Swapping side chains on an antibody against a Eubacteriales metallopeptidase family protein

The target is a metallopeptidase family protein from Eubacteriales, possibly a single domain of it: MSELNFPSVEVIENILSEIIDEIPEPFFEGLNGGIILVESPKPHPQSQAQLPLYIMGEYVSNALGKQIKIYYGSFKKVHPDASLESLKALLKHTLIHEFTHHLEYRAGLRDLEIQDAKDLQHYKSKLKG

The starting binder is an antibody Fv, with VH and VL each numbered sequentially: VH: EVQLLESGGGLVQPGGSLRLSCAASGFTFSESAISWVRQAPGKGLEWVSAISADDDTTYYADSVKGRFTISRDNSKNTLYLQMNSLRAEDTAVYYCAKMSLFNSYWGQGTLVTVSS VL: DIQMTQSPSSLSASVGDRVTITCRASQSIWGFLNWYQQKPGKAPKLLIYANINLQSGVPSRFSGSGSGTDFTLTISSLQPEDFATYYCQQKLRRGIYTFGQGTKVEIK

A model of the two together, with the target as the first chain:
Amino acid sequence: MSELNFPSVEVIENILSEIIDEIPEPFFEGLNGGIILVESPKPHPQSQAQLPLYIMGEYVSNALGKQIKIYYGSFKKVHPDASLESLKALLKHTLIHEFTHHLEYRAGLRDLEIQDAKDLQHYKSKLKG
Amino acid sequence: EVQLLESGGGLVQPGGSLRLSCAASGFTFSESAISWVRQAPGKGLEWVSAISADDDTTYYADSVKGRFTISRDNSKNTLYLQMNSLRAEDTAVYYCAKMSLFNSYWGQGTLVTVSS
Amino acid sequence: DIQMTQSPSSLSASVGDRVTITCRASQSIWGFLNWYQQKPGKAPKLLIYANINLQSGVPSRFSGSGSGTDFTLTISSLQPEDFATYYCQQKLRRGIYTFGQGTKVEIK
């Protein structure tokens, strides 16, 4: 019960949906596993017990598909007292970072995707600005 | 445990009105998005309406816009669906549903019959 | 609203058969697609979320695939408890969650 003030999975899901609504549709090409919110935290492989390190988000590309994971539990561990406004900004930053990996992966496969990376860079300036 | 219990269904004439209620428990109601989903006898699922988790933004299927109104009372943990100008095609079992990213919770449903 | 079209509307199959059900969205929904199973008189049960992720307790014979507008639910070896109606659902934008018409899987 010590984490009662951290927003529920559903509140964080709603915030992610608002952020997703702002992302241009072409950026989602090839993202057949969508964006999911994972309730559990994800410790970084280099994490040490005395100085815990958590993965906040992850771009996954495997035989099943391409997907962005956002780790609700990691946000709860790292930012337990963050305000709702701070969480919105942190989630947006994390999600855009993982989209950058998706677009970089696409750019390495085709010349056309270089323009997608430029569009994301422009988009990032608007989100921060 | 998440529980949803619909009530208020019944027989109503075309053009009539009816209000459905959904009593909720086992979760933080005011922070949750909740939907109404209906199923006509022998037919498929049709999403009807939703209310958002944090700002109570409302959403409606085109088939019910202007006739149905979703609302909630957080002090009573109750979701409502006000149904006006009812038509025969509105005859269905109406479910209250909490649909999160990796779970869904549904009530037992309440039957609405629109018949002359 | 995004229209979801399932195919076929019904099918007959034997225990042990491989069953495929398709779902097409009227516009790209990428991977924002769920699959539900419903048995008569029961509320729907979530099987697969975000196209490829199995819900806890769902057998591994169920799988989702596809992308963009075209998606497939596969049951690799049909079991007696799998005779039911299956629905796809898009969940691209908050608040609006449209279902396909359903596919009834019946015993042959």
């Amino acid at each position: 019960m010590s984490e009662l003030n951290f927003p529920s999975v559903e509140v964080i899901e709603n915030i992610l949906s608002e952020i997703i609504d702002e992302i241009p549709e072409p950026f989602f090409e090839g993202l057949n596993g969508g964006i999911i919110l994972v309730e559990s935290p994800k410790p970084h492989p280099q994490s040490q017990a005395q100085l815990p390190l958590y993965i906040m988000g992850e771009y996954v590309s495997n035989a099943l598909g391409k997907q962005i994971k956002i780790y609700y539990g990691s946000f709860k561990k790292v930012h337990p007292d963050a305000s709702l406004e701070s969480l919105k900004a942190l989630l947006k930053h994390t999600l855009i970072h993982e989209f950058t990996h998706h677009l970089e992966y696409r750019a390495g496969l085709r010349d056309l995707e270089i323009q997608d990376a430029k569009d994301l860079q422009h988009y990032k300036s608007k989100l921060k600005g | 445990e998440v529980q949803l219990l619909e009530s208020g269904g019944g027989l109503v004439q075309p053009g009539g009105s009816l209000r459905l209620s959904c009593a909720a428990s086992g979760f933080t109601f005011s922070e949750s998005a909740i939907s109404w989903v209906r199923q006509a006898p022998g037919k498929g699922l049709e999403w009807v309406s939703a209310i958002s988790a944090d700002d109570d933004t409302t959403y409606y299927a085109d088939s019910v816009k202007g006739r149905f109104t979703i609302s909630r009372d957080n002090s009573k943990n109750t979701l409502y669906l006000q149904m006006n100008s009812l038509r025969a095609e509105d005859t269905a079992v109406y479910y209250c549903a909490k649909m999160s990213l990796f779970n869904s919770y549904w009530g037992q449903g309440t039957l609405v019959t629109v018949s002359s | 609203d995004i229209q979801m079209t399932q195919s076929p509307s019904s099918l007959s199959a034997s225990v042990g058969d491989r069953v495929t059900i398709t779902c097409r969205a009227s516009q790209s929904i990428w991977g924002f697609l769920n699959w539900y199973q419903q048995k008569p008189g029961k509320a729907p049960k979530l099987l697969i979320y975000a196209n490829i992720n199995l819900q806890s307790g769902v057998p591994s014979r169920f799988s989702g695939s596809g992308s963009g507008t075209d998606f497939t639910l596969t049951i690799s070896s049909l079991q007696p408890e799998d005779f039911a109606t299956y629905y796809c659902q898009q969940k691209l934008r908050r608040g609006i969650y449209t279902f396909g018409q359903g596919t009834k899987v019946e015993i042959k």

Every structure and every change in binding below comes from computation, not from measurement.

The first candidate swaps VH lysine 98 to arginine in CDR-H3. The lysine lies against the target's Glu10 and forms a salt bridge with it. The Arg98 variant is predicted to bind about as well, so the starting design remains the incumbent, the best design so far. Arginine keeps the positive charge and the salt bridge, and apparently adds nothing useful.

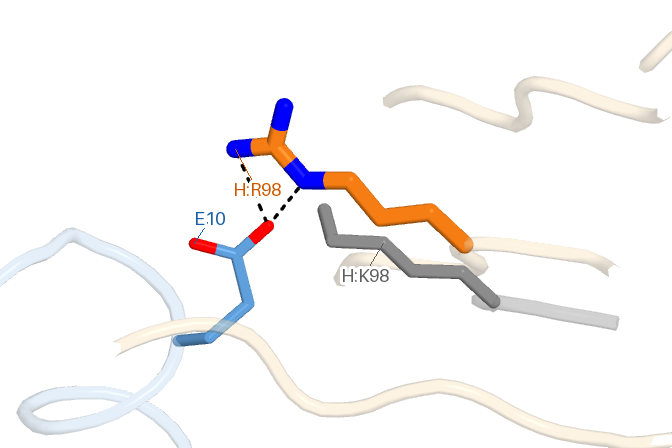
VH lysine 98 to arginine, with the old side chain in gray, the new one in orange and the target's Glu10 in blue. Here and below, any dashes link polar atoms that lie close in one sampled model; the text counts only contacts that most of the models share.

Next comes VL asparagine 51 to phenylalanine in CDR-L2, where the asparagine hydrogen bonds to the backbone of the target's Asn32. Predicted affinity falls far below the incumbent's, and the swap is dropped. The variant cannot be placed on the target with confidence. Phenylalanine cannot make that hydrogen bond, and its ring may be too bulky so near the target's loop.

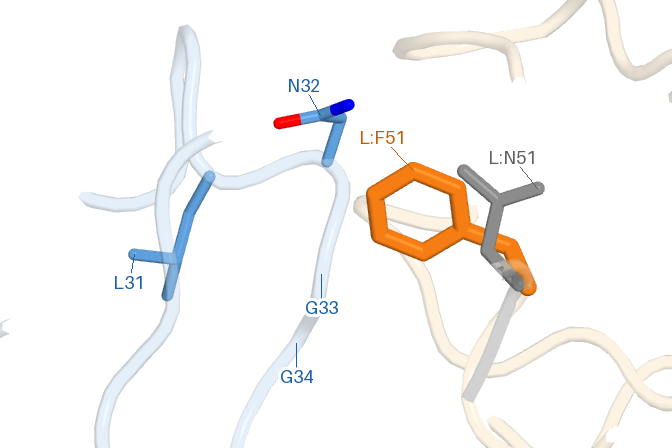
VL asparagine 51 to phenylalanine, laid onto the earlier design's pose beside target residues Leu31 through Gly34.

One position along, a candidate swaps VL isoleucine 52 to tryptophan. The isoleucine rests against the target's Gly33 and Leu64. With Trp52, the binder is expected to bind more tightly, and it becomes the incumbent. Tryptophan keeps both contacts and also reaches the target's Asn32, Gly65 and Gln67. Glycines leave the backbone exposed, and a broad, flat ring probably covers such a surface better than a short, branched side chain.

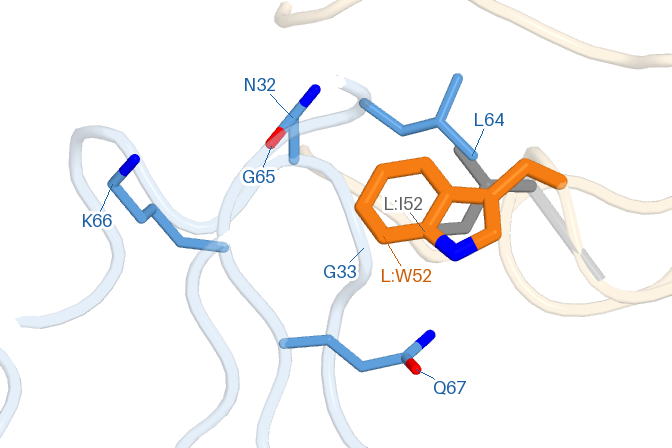
VL isoleucine 52 to tryptophan, with the target's Asn32, Gly33 and Leu64 through Gln67.

Two swaps arrive together: VL glycine 31 to serine in CDR-L1 and VL leucine 92 to phenylalanine in CDR-L3. The glycine lightly brushes target residues Leu31 through Gly34, and the leucine grazes the target's Asp21. Set against the incumbent, this variant is modelled as a weaker binder, and neither swap stays.

Serine hydrogen bonds to the backbone of the target's Leu31 and Gly34, while phenylalanine meets its Glu25 and Phe28. Nearby contacts shift, however. VL Trp52 gains a hydrogen bond to the target's Asn32, VL Gly66 loses one, and VL Phe32 and Trp52 come away from the target's Gly34 and Gly65 respectively. The new contacts may come at the expense of the surrounding fit, though neither swap can be singled out.

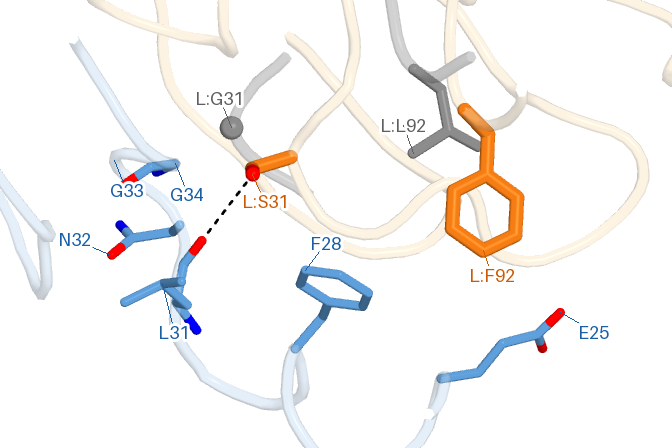
VL glycine 31 to serine and leucine 92 to phenylalanine, with the target's Glu25, Phe28 and Leu31 through Gly34.

Back in CDR-H3, the swap is VH lysine 98 to asparagine, at the salt bridge with the target's Glu10. The Asn98 variant is computed to bind about as well as the incumbent, which keeps its place. Asparagine makes no lasting contact with the target, while VL Trp52 picks up the target's Lys66. Since lysine, arginine and asparagine fare alike, this salt bridge seems to contribute little, perhaps because water competes well for both charges.

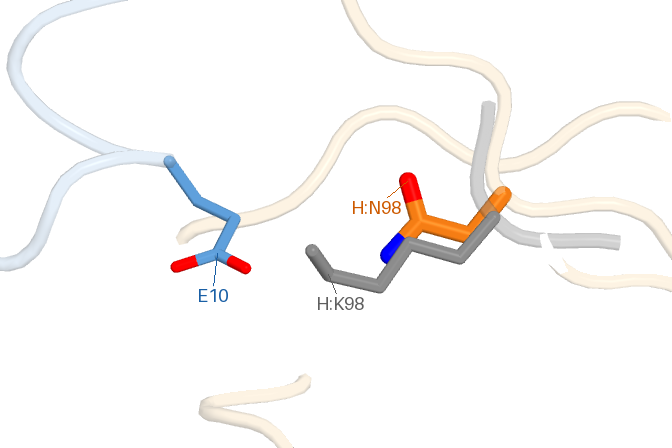
VH lysine 98 to asparagine, beside the target's Glu10.

The next candidate swaps VL alanine 50 to leucine in CDR-L2. The alanine is just within reach of the target's Gly33, Ile36 and Gln67. Predicted affinity drops sharply, and the alanine stays. No reliable arrangement of the complex emerges, so the cause is uncertain, but there may be room here for a methyl group and little more.

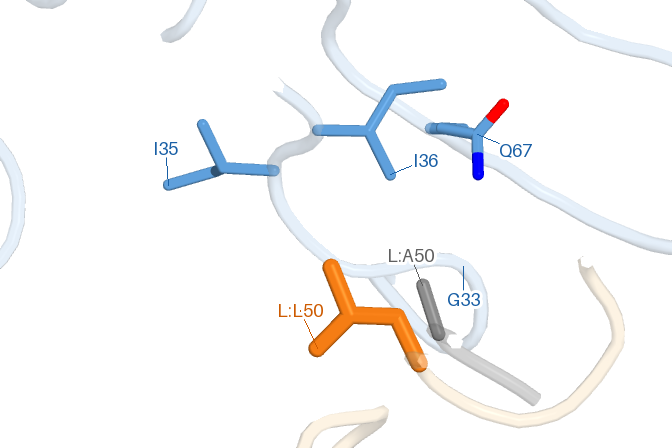
VL alanine 50 to leucine, with the target's Gly33, Ile35, Ile36 and Gln67.

Another candidate changes VH serine 100 to proline in CDR-H3, where the serine makes glancing contact with the target's Glu13. With Pro100, the binder is expected to bind just as tightly, and the incumbent is unchanged. Proline only skims the target's Glu10 and Glu13. The loop seems to tolerate the stiffer residue without profiting from it.

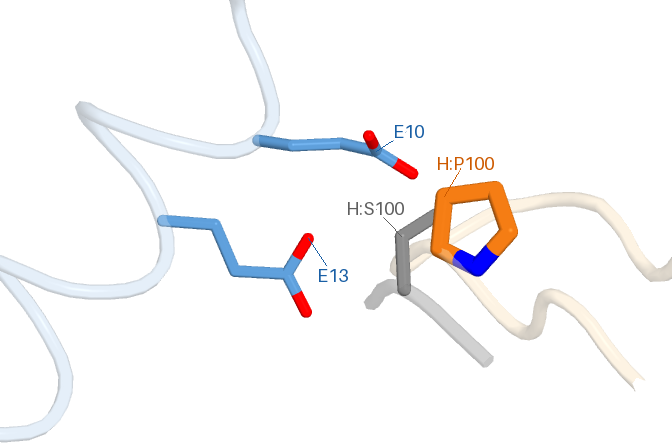
VH serine 100 to proline, with the target's Glu10 and Glu13.

Then comes VL glycine 31 to aspartate, at the CDR-L1 position that brushes target residues Leu31 through Gly34. The Asp31 variant is a far weaker binder than the incumbent in the prediction, and it is discarded. Its position on the target is unresolved. A charged group pressed toward backbone carbonyls would be unfavorable, and the earlier serine candidate is consistent with a site that prefers no side chain at all.

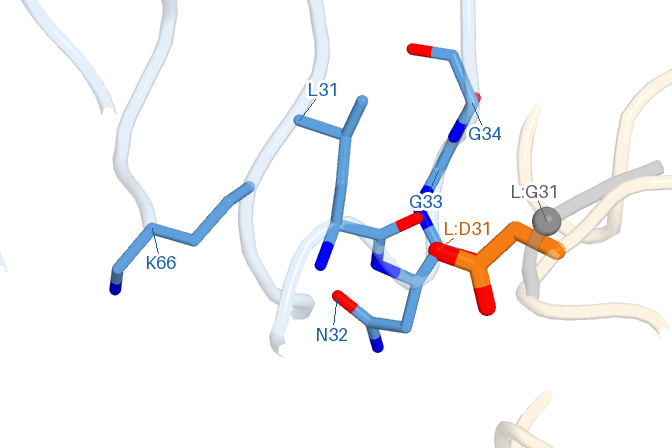
VL glycine 31 to aspartate, laid onto the earlier design's pose beside the target's Leu31 through Gly34 and Lys66.

The following swap is VL alanine 50 to isoleucine, again at the fringe of the target's Gly33, Ile36 and Gln67. The Ile50 variant is predicted to bind much worse and is set aside. Isoleucine sits against the target's Gly34, which VL Phe32 no longer contacts. Farther off, some contacts form and others break, including the salt bridge from VL Arg93 to the target's Asp21. With both leucine and isoleucine faring badly, size is the likely problem: light contact need not mean spare room.

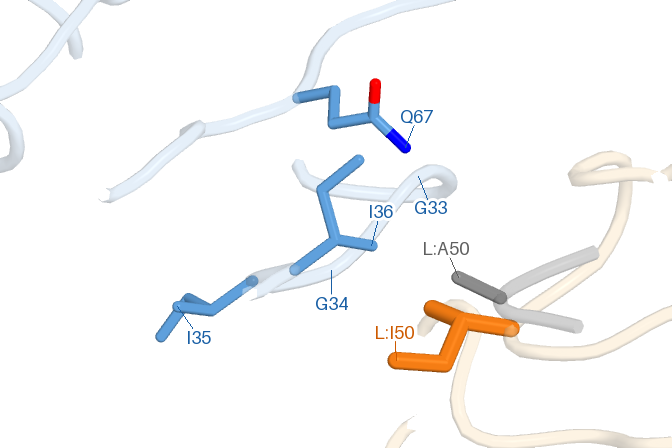
VL alanine 50 to isoleucine, with the target's Gly33 through Ile36 and Gln67.

A paired candidate swaps VH aspartate 54 to arginine in CDR-H2 and VL asparagine 53 to threonine in CDR-L2. The aspartate sits near the target's Glu18, another negative charge, and the asparagine grazes the target's Ile36 and Gln67. Computed affinity rises, and both swaps join the incumbent.

Arginine forms a salt bridge with Glu18, and threonine hydrogen bonds to Gln67. Elsewhere, VL Phe32 loses the target's Gly34 and VL Arg93 loses its bridge to the target's Asp21. Turning repulsion into attraction is a plausible source of the gain, as is the new hydrogen bond, and this pairing cannot separate them.

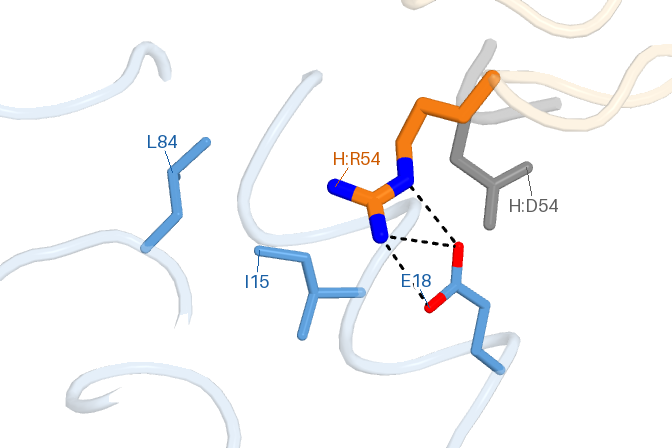
VH aspartate 54 to arginine, with the target's Ile15, Glu18 and Leu84.

In CDR-H1, the next swap is VH phenylalanine 27 to tyrosine. The phenylalanine only just reaches the target's Glu10. With Tyr27, the binder is expected to hold on about as tightly, so the incumbent stands. Tyrosine finds no steady partner. VH Ser100 and Phe102 gain contacts with the target's Glu13 while VH Lys98 loses its salt bridge, and these shifts appear to matter little overall.

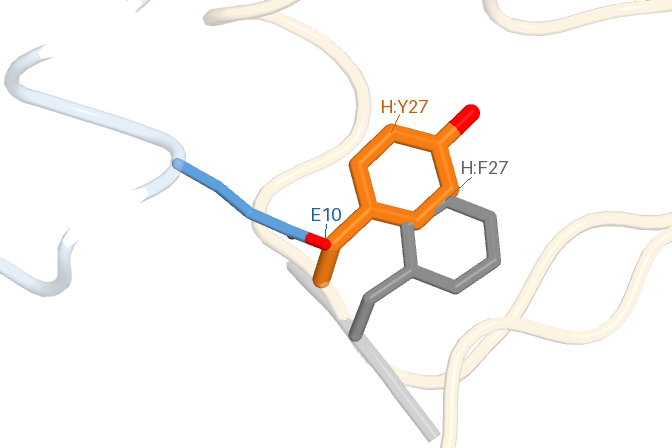
VH phenylalanine 27 to tyrosine, beside the target's Glu10.

The next candidate combines VH phenylalanine 102 to tyrosine in CDR-H3 with VL asparagine 51 to glutamine. The phenylalanine nestles against the target's Val9 and Leu37, and the asparagine bonds to the backbone of its Asn32. Against the incumbent, the variant is a weaker binder by prediction, and both swaps are dropped.

Tyrosine keeps Val9 but trades Leu37 for the target's Glu13. Glutamine preserves the hydrogen bond and leans on Asn32, which VL Ser67 stops touching. A hydroxyl may suit the greasy patch poorly, or the longer amide may crowd the loop, as suspected for phenylalanine at VL 51. Either swap could be responsible.

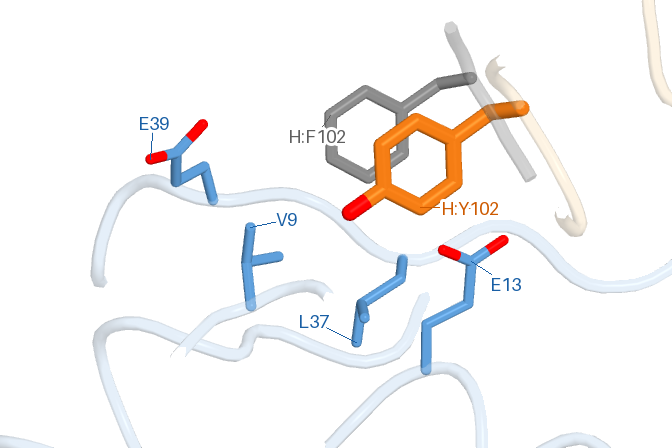
VH phenylalanine 102 to tyrosine, with the target's Val9, Glu13, Leu37 and Glu39.

Another pair swaps VH alanine 53 to phenylalanine in CDR-H2 and VL arginine 93 to leucine in CDR-L3. The alanine touches the target's Asn14. The arginine forms a salt bridge with the target's Glu25 and hydrogen bonds to the backbone of its Ile20 and Ile23. This variant is predicted to bind worse and is not kept.

Phenylalanine still touches Asn14, but leucine holds no stable contact, and VL Arg94 comes away from the target's Ser17. Losing the arginine's polar contacts could explain the result, although the added bulk in VH may contribute.

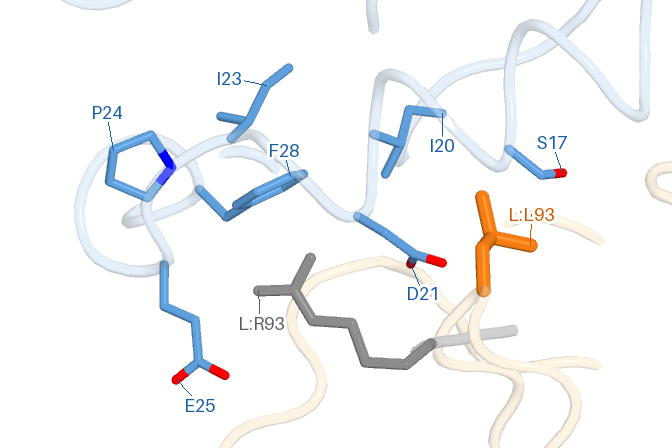
VL arginine 93 to leucine, with target residues including Ile20, Asp21, Ile23 and Glu25.

In the framework just before CDR-L2, a candidate swaps VL tyrosine 49 to asparagine. The tyrosine lies against the target's Ile36. Modelled affinity rises, making this the new incumbent. Asparagine hardly reaches Ile36, so the local contacts do not explain the gain. Across the interface, VH Thr28 gains hydrogen bonds to the target's Ser8 and Glu10, while VH Ala53 and Leu101 lose the target's Asn14 and Glu13 respectively. Removing the large ring may let the whole Fv settle differently.

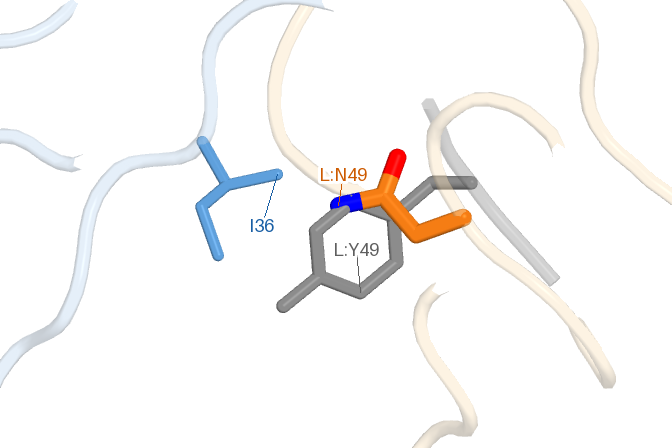
VL tyrosine 49 to asparagine, beside the target's Ile36.

The next candidate returns VL threonine 53 to asparagine and swaps VL arginine 94 to lysine in CDR-L3. The threonine hydrogen bonds to the target's Gln67, while the arginine rests on its Ser17 and bridges to its Asp21. With these swaps, the binder is expected to bind less tightly, and neither is carried forward.

Asparagine touches the target's Ile36 instead of bonding to Gln67, and lysine has no consistent partner. VL Trp52 broadens its contact, but VH Thr28 loses its bond to the target's Glu10. Lysine may be a poor substitute for arginine's longer reach and flat, charged tip, though the loss of threonine could matter as much.

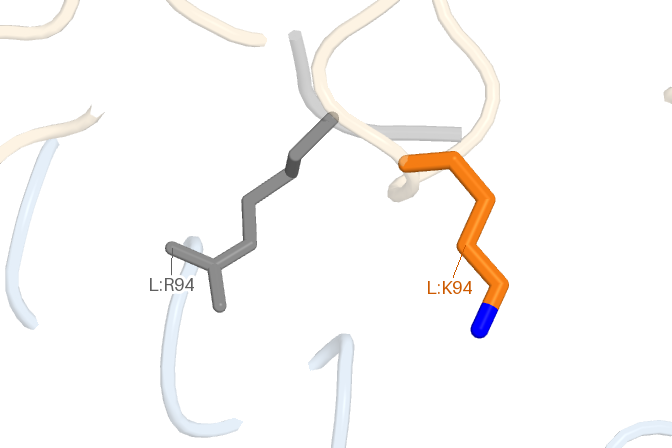
VL arginine 94 to lysine, with the old binder laid onto the new pose and no target residue near enough to draw.

Next door, a candidate swaps VL arginine 93 to histidine. In this incumbent the arginine forms a salt bridge with the target's Glu25. The His93 variant is computed to be a roughly equivalent binder, and the arginine stays. Histidine makes only faint contact with Glu25, and VL Gly31 loses its backbone hydrogen bond to the target's Leu31. The salt bridge therefore looks dispensable. The earlier leucine candidate may instead have suffered from lost backbone bonds, a greasy residue in a polar spot, or its companion swap.

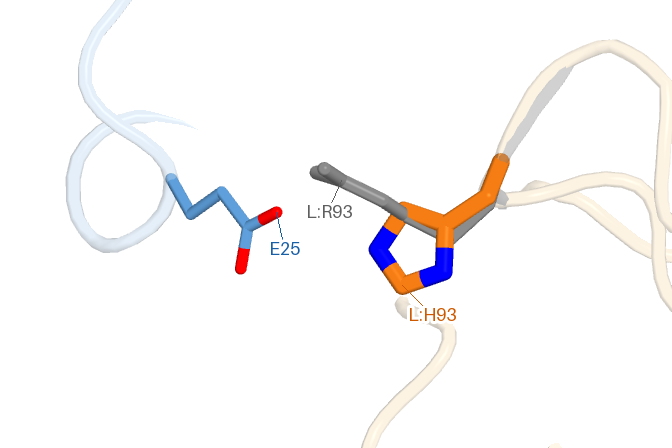
VL arginine 93 to histidine, beside the target's Glu25.

The best design overall carries VH Arg54 with VL Asn49, Trp52 and Thr53. It is predicted to bind far better than the starting design, and its interface is modelled with confidence.

Its sequence is: VH: EVQLLESGGGLVQPGGSLRLSCAASGFTFSESAISWVRQAPGKGLEWVSAISARDDTTYYADSVKGRFTISRDNSKNTLYLQMNSLRAEDTAVYYCAKMSLFNSYWGQGTLVTVSS VL: DIQMTQSPSSLSASVGDRVTITCRASQSIWGFLNWYQQKPGKAPKLLINANWTLQSGVPSRFSGSGSGTDFTLTISSLQPEDFATYYCQQKLRRGIYTFGQGTKVEIK

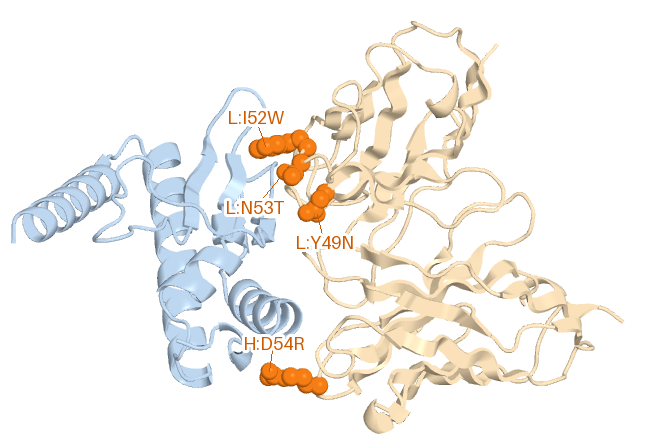
The whole final complex, with the target in pale blue, the binder in pale orange and the side chains that differ from the start as orange spheres.

Against this target, the predictions favor a broad aromatic ring at VL 52, covering the target's Gly33, Leu64 and Gln67, and the smaller asparagine over tyrosine at VL 49. Each has a single swap behind it. They also favor, as a pair, a positive side chain at VH 54 facing the target's Glu18 and a threonine at VL 53 bonding to its Gln67.

Several original residues also carry the modelled interface. VH Phe102 lies on a largely hydrophobic patch that includes the target's Leu16, Ile20 and Leu37, and VL Arg94 pairs with the target's Asp21. Both look worth keeping, though each is changed only alongside another swap. The aromatic VL Trp30 and Phe32 meet the target's Phe28, and the polar VH Thr28 and Glu31 bond to its Ser8 and Asn14 respectively, but these positions are untested. The salt bridges from VH 98 and VL 93 can be lost with little predicted cost.

What the predictions most disfavor is added bulk beside the target's loop from Leu31 to Gly34. There they prefer glycine at VL 31, alanine at VL 50 and a compact, hydrogen-bonding asparagine at VL 51, with no aspartate at the first and no large hydrophobic side chain at the other two.